# Fitting a minibinder to the FKBP-type domain of trigger factor

The site poses a problem of mixed chemistry: aromatic and aliphatic side chains lie among loops rich in glycine, amides and carboxylates. A binder must cover the greasy surface without stranding polar groups that give up their water. The target is the FKBP-type prolyl isomerase domain of trigger factor from Alcanivorax borkumensis.

Target sequence: GDRVNIDFKGLKDGEAFEGGTAEGQNLELGSGQMIPGFEDGIVGMKAGEEKDIDVTFPEDYQSEDLKGQAVVFHIKVNKVEGKALP

Starting binder: NFEKLYKKFKKYIEKHSDNLLHFIISFNSMESILKKIKEIERKGDSSEKARKRKRRLRRRFLENKMAVQLIMKKDPKLFREYRDRLEALEKAFQ

Folding the sequences together gives this model.
């Protein structure tokens, strides 16, 4: 899959939650290392695009504040590294 | 207390594939918490309220560190770039 560099900001009930804001994160689309729906929401985005993605944390997630919670991630794609085949 | 938490975190990390997001949130929390601890220390607030808040923050730091360390152990190549940063946080926490 394509590799992207993103900023994201997680909002619970409209407020940023601790640890949920990151910049310059590299992610390989299709890796499965993010919550389901997160990567799917980024597919097809271009550099400079921003999008809100609704995500629900697993019920057995480690954080008492986040487990089972529906949150919104505001995503900004900084760069798309579209050389999928060398 | 931490033994129970350790078993819970290990079980979650082995069961789930979303470890990158979990790692990022936990690591960022360690950084945020440490900043709050250092701010309390810088202000010199020795009130009982400040001491209780600092103890809670220190406990939360250690809980997040547990998750970070478990995830790094499971996938050391993916998180190699965080190793030096983690050591720096641990040193500053002491």
């Amino acid at each position: 899959g394509d590799r992207v560099n993103i900023d994201f900001k997680g909002l619970k009930d409209g407020e940023a939650f601790e640890g949920g804001t990151a910049e310059g994160q590299n992610l390989e689309l299709g890796s499965g290392q993010m919550i389901p729906g997160f990567e799917d929401g980024i597919v097809g985005m271009k550099a400079g695009e921003e999008k809100d993605i609704d995500v629900t944390f697993p019920e057995d997630y480690q954080s008492e504040d986040l487990k089972g919670q529906a949150v919104v991630f505001h995503i900004k794609v900084n760069k798309v590294e579209g050389k999928a085949l060398p | 207390n931490f033994e129970k938490l350790y078993k819970k975190f290990k079980k979650y990390i082995e069961k789930h594939s979303d470890n990158l997001l979990h790692f990022i949130i936990s690591f960022n929390s360690m950084e945020s918490i440490l900043k709050k601890i250092k701010e309390i220390e810088r202000k010199g607030d020795s009130s009982e309220k400040a001491r209780k808040r600092k103890r809670r923050l220190r406990r939360r730091f250690l809980e997040n560190k547990m998750a970070v360390q478990l995830i790094m152990k499971k996938d050391p190549k993916l998180f190699r770039e965080y190793r030096d940063r983690l050591e720096a946080l641990e040193k500053a926490f002491q």

All structures and binding outcomes here come from computation, not measurement. The binder has four helices and faces the site mainly with helix 2, helix 1 and the loop between them. Each mutant of the binder is compared with the reference, the best design so far, and its mutations are dropped unless it becomes the new reference.

## N28D + S29G

In binder helix 2, Asn28 hydrogen-bonds to the backbone of target Gly19 and Thr21, and Ser29 rests against target Glu18. Predicted binding under N28D + S29G is severely impaired. No reliable pose emerges. Aspartate lacks the amide's hydrogen-bond donor and brings negative charge near target Glu18, while glycine loosens helices, so either could be responsible.

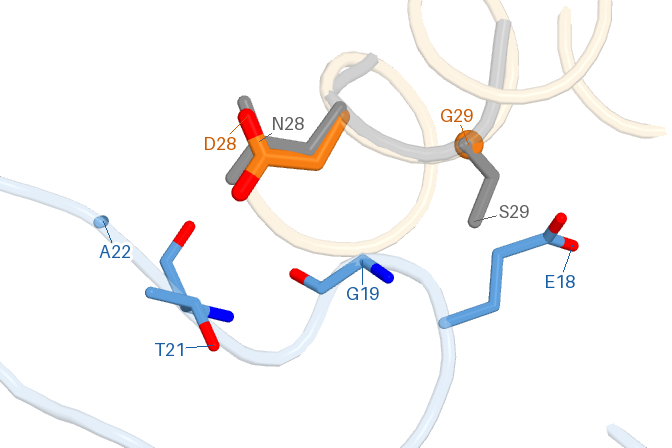
N28D + S29G laid onto the reference pose by target Glu18, Gly19, Thr21 and Ala22, with old side chains gray, new ones orange and target residues blue. The close-ups each come from a single predicted structure, whose polar contacts are dashed; the description keeps to bonds found in a majority of the models.

## I24F + I25H

Also in helix 2, Ile24 contacts target Phe8 and Gln25, and Ile25 contacts target Gly19 and Phe57. Per the model, I24F + I25H probably lowers affinity a great deal. The new phenylalanine reaches target Phe8, Leu27 and Phe38, and the histidine hydrogen-bonds to target Tyr61 and the Glu18 backbone. But the pose shifts, breaking backbone hydrogen bonds to target Gly32 and Gln33. The rings may be too bulky for the original fit.

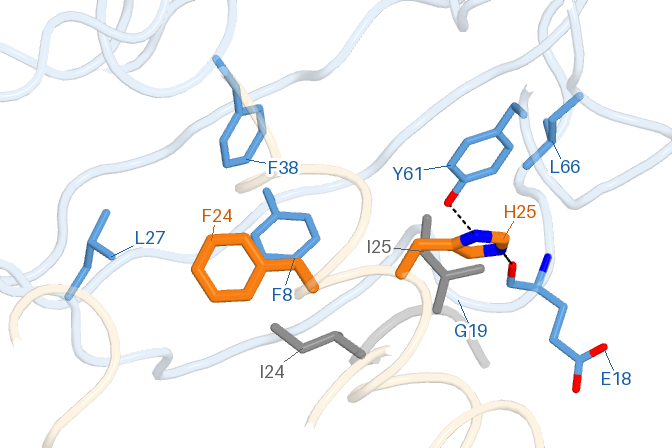
I24F + I25H with target Phe8, Glu18, Leu27, Phe38 and Tyr61.

## L20I + S29L

Leu20, early in helix 2, lies against target Gln33 and Met34 and shares a main-chain hydrogen bond with that glutamine. Binder Ser29 meets target Glu18. Modelled binding with L20I + S29L worsens sharply. The isoleucine contacts target Leu27 and Phe38 instead, the leucine covers target Glu18 and Gly19, and binder Leu21 loses target Met34. Branching near the backbone may unseat the start of the helix, though the larger residue at 29 could also contribute.

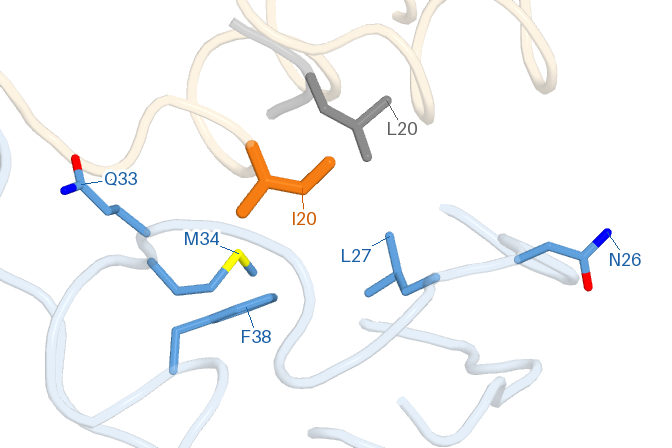
L20I with target Leu27, Gln33, Met34 and Phe38.

## K8Q + N28L

Lys8 in helix 1 only grazes target Gln62 and Glu64, whereas Asn28 bonds to the target backbone at Gly19 and Thr21. Following K8Q + N28L, predicted binding is greatly reduced, and the binder cannot be placed with confidence. Leucine is close to asparagine in size but has no polar side-chain atoms, making position 28 the likelier cause.

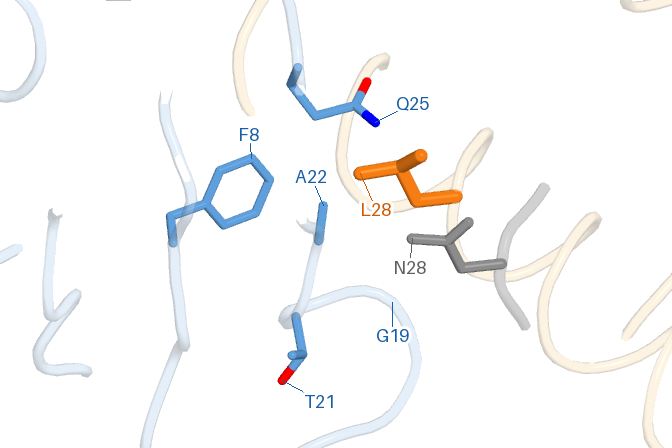
N28L with target Gly19, Thr21, Ala22 and Gln25.

## D18F + R60S

Asp18, in the loop before helix 2, touches target Met34 and Ile35. Arg60 in helix 3 forms a salt bridge with target Glu18. Here is what D18F + R60S does in the model: it lowers affinity. The phenylalanine spreads over target Gln33 through Pro36 and reaches Pro58, but the serine makes no lasting contact. The extra nonpolar coverage may not repay the lost salt bridge, or the ring itself may suit the loop poorly.

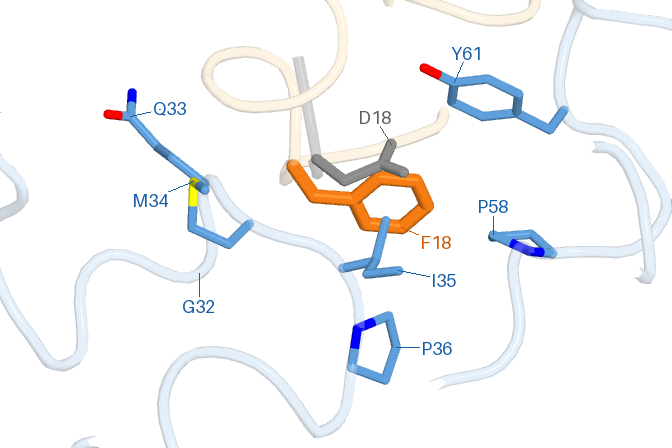
D18F with target Gln33, Met34, Ile35, Pro36 and Pro58.

## N28L + S32T

Asn28 holds the target backbone at Gly19 and Thr21, and Ser32, a turn further along, brushes target Glu18. Binding under N28L + S32T is predicted to be badly impaired, with no dependable pose. Every replacement of Asn28 has ended this way despite different accompanying mutations, which suggests that this target loop needs the amide.

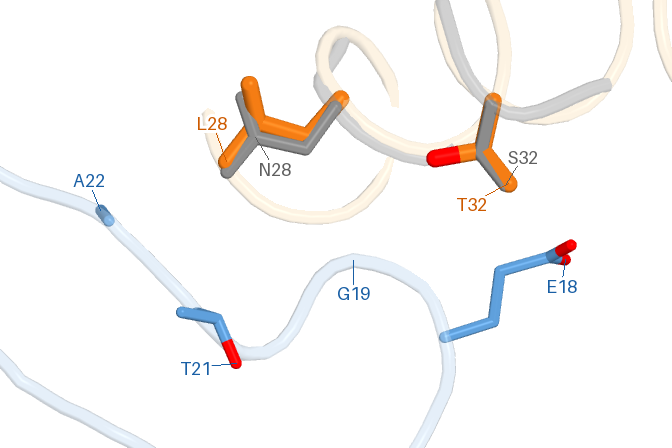
N28L + S32T laid onto the reference pose by target Glu18, Gly19 and Thr21.

## L21D + R60F

Leu21 in helix 2 sits among target Phe8, Met34, Ile35, Phe57 and Phe73, while Arg60 pairs with target Glu18. Per the model, L21D + R60F probably weakens affinity drastically. The complex has no trustworthy arrangement. Burying a carboxylate in a hydrophobic pocket should be very costly, and phenylalanine cannot replace the salt bridge.

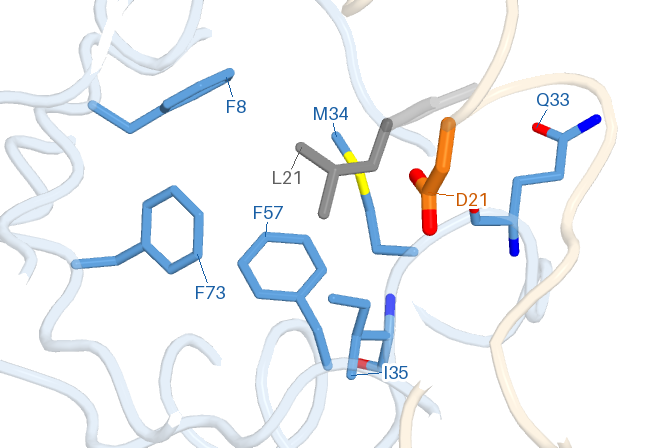
L21D laid onto the reference pose among target Phe8, Met34, Ile35, Phe57 and Phe73.

## H16N + L78R

His16, in the loop after helix 1, leans on target Pro58 and hydrogen-bonds to target Asp60. Leu78 in helix 4 skims target Gln33. Predicted binding with H16N + L78R worsens. The asparagine lies against target Gln33 and Met34, the arginine only grazes target Asn26 through Glu28, and binder Lys15 loses its salt bridge to target Asp60. Letting go of that aspartate plausibly explains the decline.

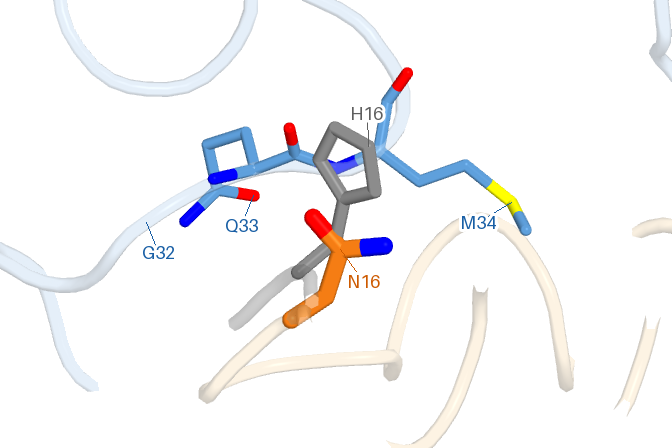
H16N with target Gly32, Gln33 and Met34, the old binder laid onto the new pose.

## I24V + I25L

Ile24 meets target Phe8 and Gln25, and Ile25 meets target Gly19 and Phe57. Following I24V + I25L, modelled binding is reduced. The valine keeps the same partners, while the leucine trades target Gly19 for Tyr61. The binder loop loses its hydrogen bonds to target Asp60 and Gly32. Shape seems to matter here as well as hydrophobicity.

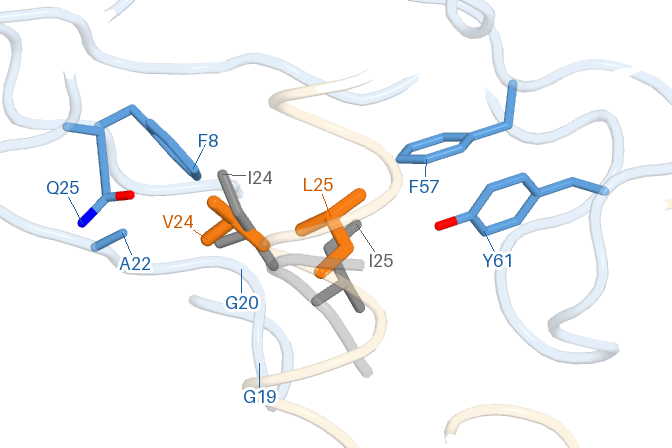
I24V + I25L with target Phe8, Gly19, Gln25, Phe57 and Tyr61.

## D18S + I33R

Binder Asp18 contacts target Met34 and Ile35, and Ile33 in helix 2 lightly touches target Glu18. In the prediction, D18S + I33R lowers affinity. The serine gains main-chain hydrogen bonds with target Gly32 and Met34, but those from binder His16, Ser17 and Leu20 disappear. The arginine forms no salt bridge with target Glu18. The loop appears to have swapped its hydrogen bonds for a less useful set.

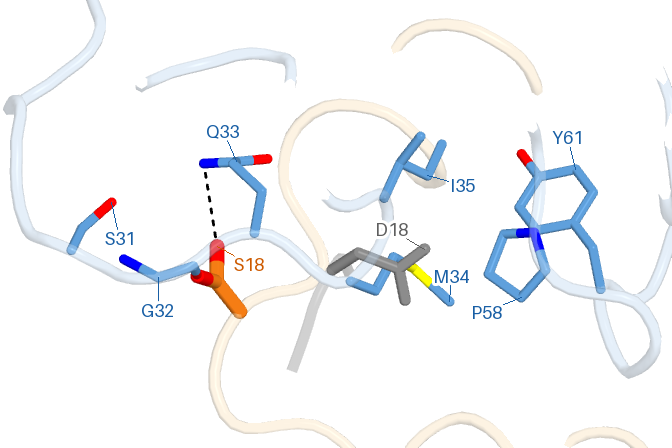
D18S with target Gly32, Gln33, Met34 and Ile35.

## I24V + I33N

Ile24 lies against target Phe8 and Gln25, and Ile33 sits at the fringe by target Glu18. Binding under I24V + I33N is expected to be impaired. The valine again keeps its partners, the asparagine finds none, and binder Asp18 ends up near the like charge of target Glu39. Both valine mutants fare worse, hinting that position 24 needs isoleucine's extra carbon, though neither isolates it.

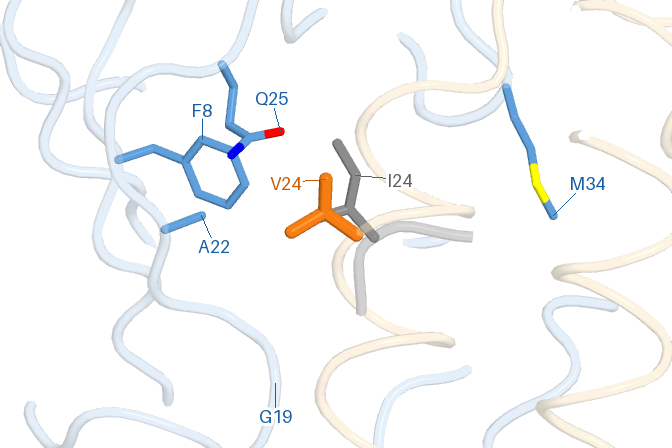
I24V with target Phe8, Gln25 and Met34.

## K73E + E81K

Neither Lys73 in helix 3 nor Glu81 in helix 4 has a persistent target contact. Per the model, K73E + E81K probably boosts affinity, and this mutant becomes the reference. The new residues also stay clear of the target, and binder Leu21 even loses target Phe57. The contacts do not explain the gain, although rearranged charges could act through the binder's own fold.

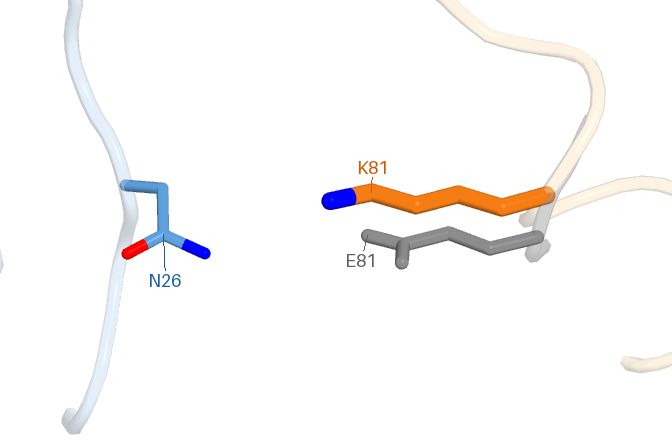
E81K with target Asn26.

## H22L + Q69E

In the new reference, His22 in helix 2 contacts target Tyr61 and Gln62 and hydrogen-bonds to the latter. Gln69 in helix 3 has no regular target partner. Computed binding with H22L + Q69E worsens. The leucine retains only target Tyr61, the glutamate stays unengaged, and binder Lys15 loses its salt bridge to target Asp60. The missing histidine hydrogen bond is a likely cause.

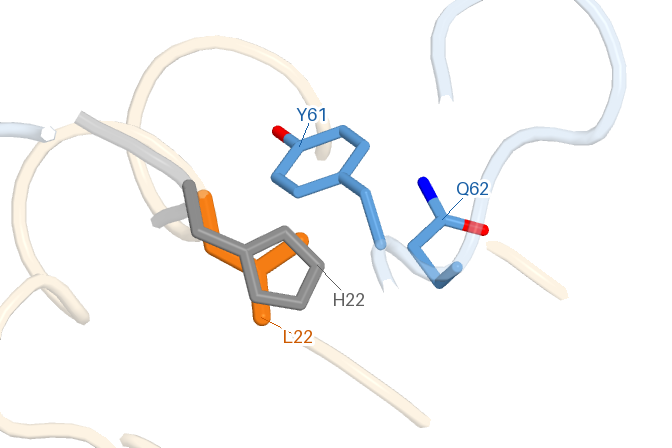
H22L with target Tyr61 and Gln62.

## F9I + N19H

Phe9 in helix 1 rests against target Gln62, and Asn19, at the start of helix 2, shares a main-chain hydrogen bond with target Gln33. Following F9I + N19H, predicted binding is enhanced, and both mutations join K73E + E81K in the reference. The isoleucine keeps target Gln62, while the histidine only brushes target Gln33. Binder Leu21 regains target Phe57, and binder Glu63 gains a backbone hydrogen bond with target Gln62. The helices may seat better, but neither mutation can be credited alone.

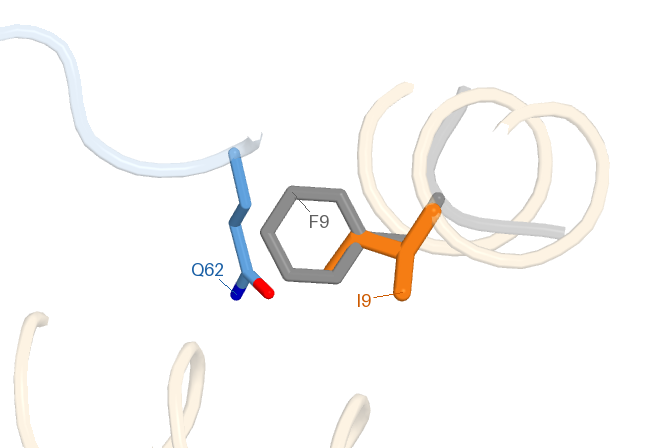
F9I with target Gln62.

## E14D + H22L

Glu14 in helix 1 makes no lasting target contact, while His22 touches target Tyr61 and hydrogen-bonds to target Gln62. The model's verdict on E14D + H22L is that it lowers affinity steeply. The aspartate remains out of contact. The leucine touches both target residues without the hydrogen bond, and binder Glu63 loses its bond to Gln62 too. A new salt bridge from binder Lys8 to target Glu64 apparently cannot compensate.

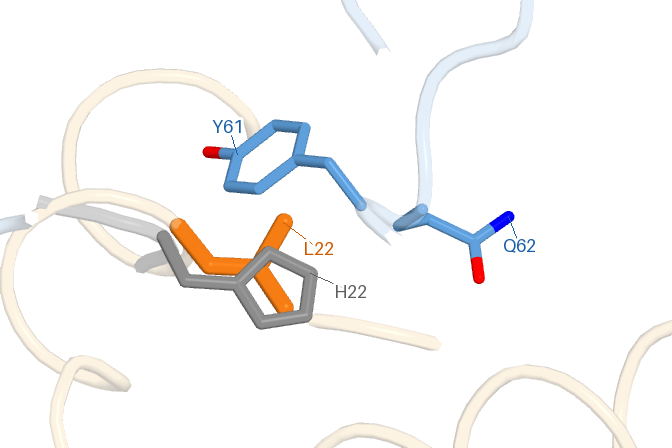
H22L beside target Tyr61 and Gln62.

## I13V + I71V

Ile13 in helix 1 and Ile71 in helix 3 have no steady partners on the target. Predicted binding under I13V + I71V is heavily impaired. Neither valine engages the target, but the interface gains made with F9I + N19H, at target Phe57 and Gln62, vanish. Trimming these side chains may loosen the helical bundle, though the contacts cannot establish that.

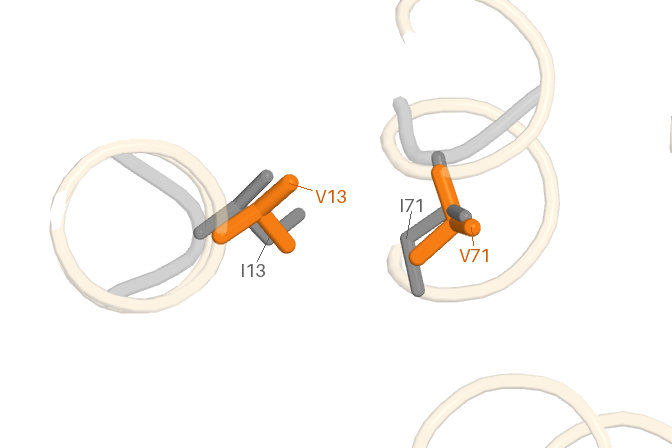
I13V + I71V, with no target residue close enough to draw.

## Q69E + D75N

Gln69 has no regular target partner, and Asp75, in the loop before helix 4, just reaches target Gln33. Per the model, Q69E + D75N probably leaves affinity about where it is, so the reference stands. Neither new residue holds a target contact. This tolerance points to H22L as the likelier cause of the earlier decline with H22L + Q69E.

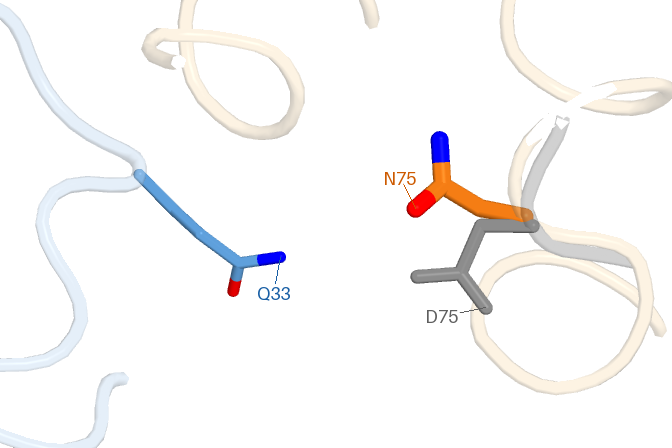
D75N with target Gln33.

## H22L + K77E

His22 engages target Tyr61 and Gln62, while Lys77 in helix 4 has no stable contact. Modelled binding with H22L + K77E worsens greatly. The glutamate finds no partner, and the leucine again touches both target residues without hydrogen bonding. Binder Tyr12 and His16 lose target Pro58. Every H22L mutant declines, suggesting that the histidine helps position the binder along this target loop.

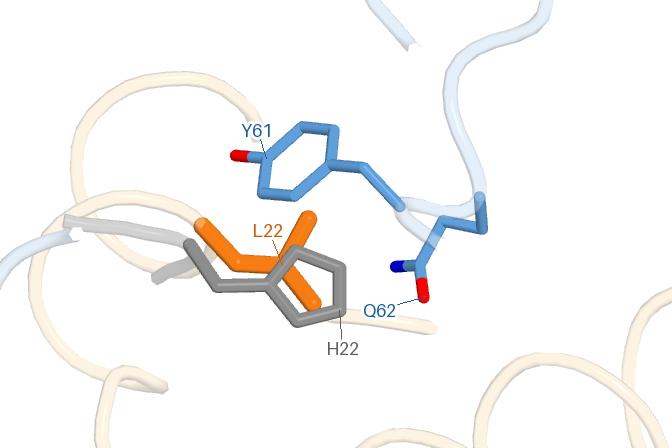
H22L next to target Tyr61 and Gln62.

## E14D + M66I

Neither Glu14 in helix 1 nor Met66 in helix 3 consistently touches the target. Following E14D + M66I, predicted binding is essentially unaltered, and the reference stays. Both replacements remain out of contact. Since E14D is tolerated here, H22L probably accounts for the loss when those two are combined.

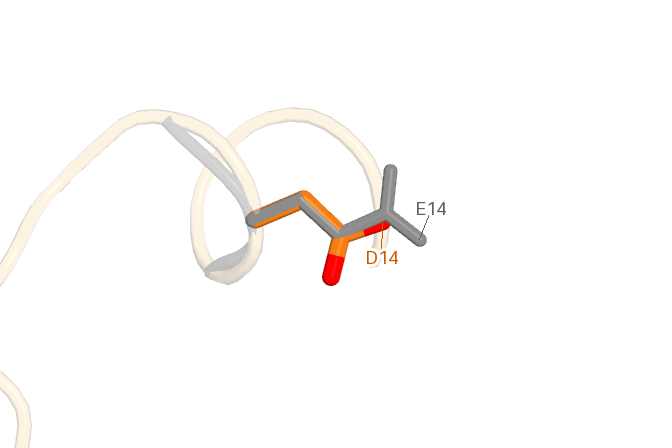
E14D, with no target residue near enough to draw.

## The resulting design

The best design carries F9I + N19H + K73E + E81K. Its predicted binding is far better than that of the starting binder, and its interface is modelled with confidence.

Final binder: NFEKLYKKIKKYIEKHSDHLLHFIISFNSMESILKKIKEIERKGDSSEKARKRKRRLRRRFLENKMAVQLIMEKDPKLFRKYRDRLEALEKAFQ

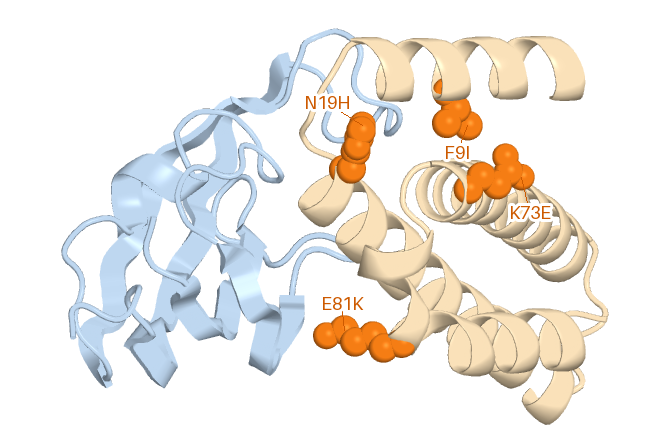
The whole final complex, with the target pale blue, the binder pale orange and side chains that differ from the start as orange spheres.

## What this target wants

The predictions favor an aliphatic center on helix 2. Binder Leu21 fills the pocket of target Phe8, Met34, Ile35, Phe57 and Phe73, flanked by binder Leu20, Ile24 and Ile25. Mutants that put charge or rings here, or merely change size or branching, all fare worse.

Around that center, the predictions favor specific polar partners: an amide at binder position 28 for the target Gly19 and Thr21 backbone, and histidine at 22 for target Gln62. Binder Lys15 and His16 hold target Asp60, and binder Lys36 and Arg60 pair with target Glu18. The stretch from binder Ser17 to Leu21 is best kept in register with target Gly32 and Gln33, with aspartate retained at 18.

Because mutations come in pairs, these preferences are inferences, best supported at binder positions 22 and 28. They argue against replacing hydrogen-bonding side chains with leucine, or trimming binder Ile13 and Ile71 together. The predicted gains come from the rim and from positions outside the interface, with the central side chains left intact.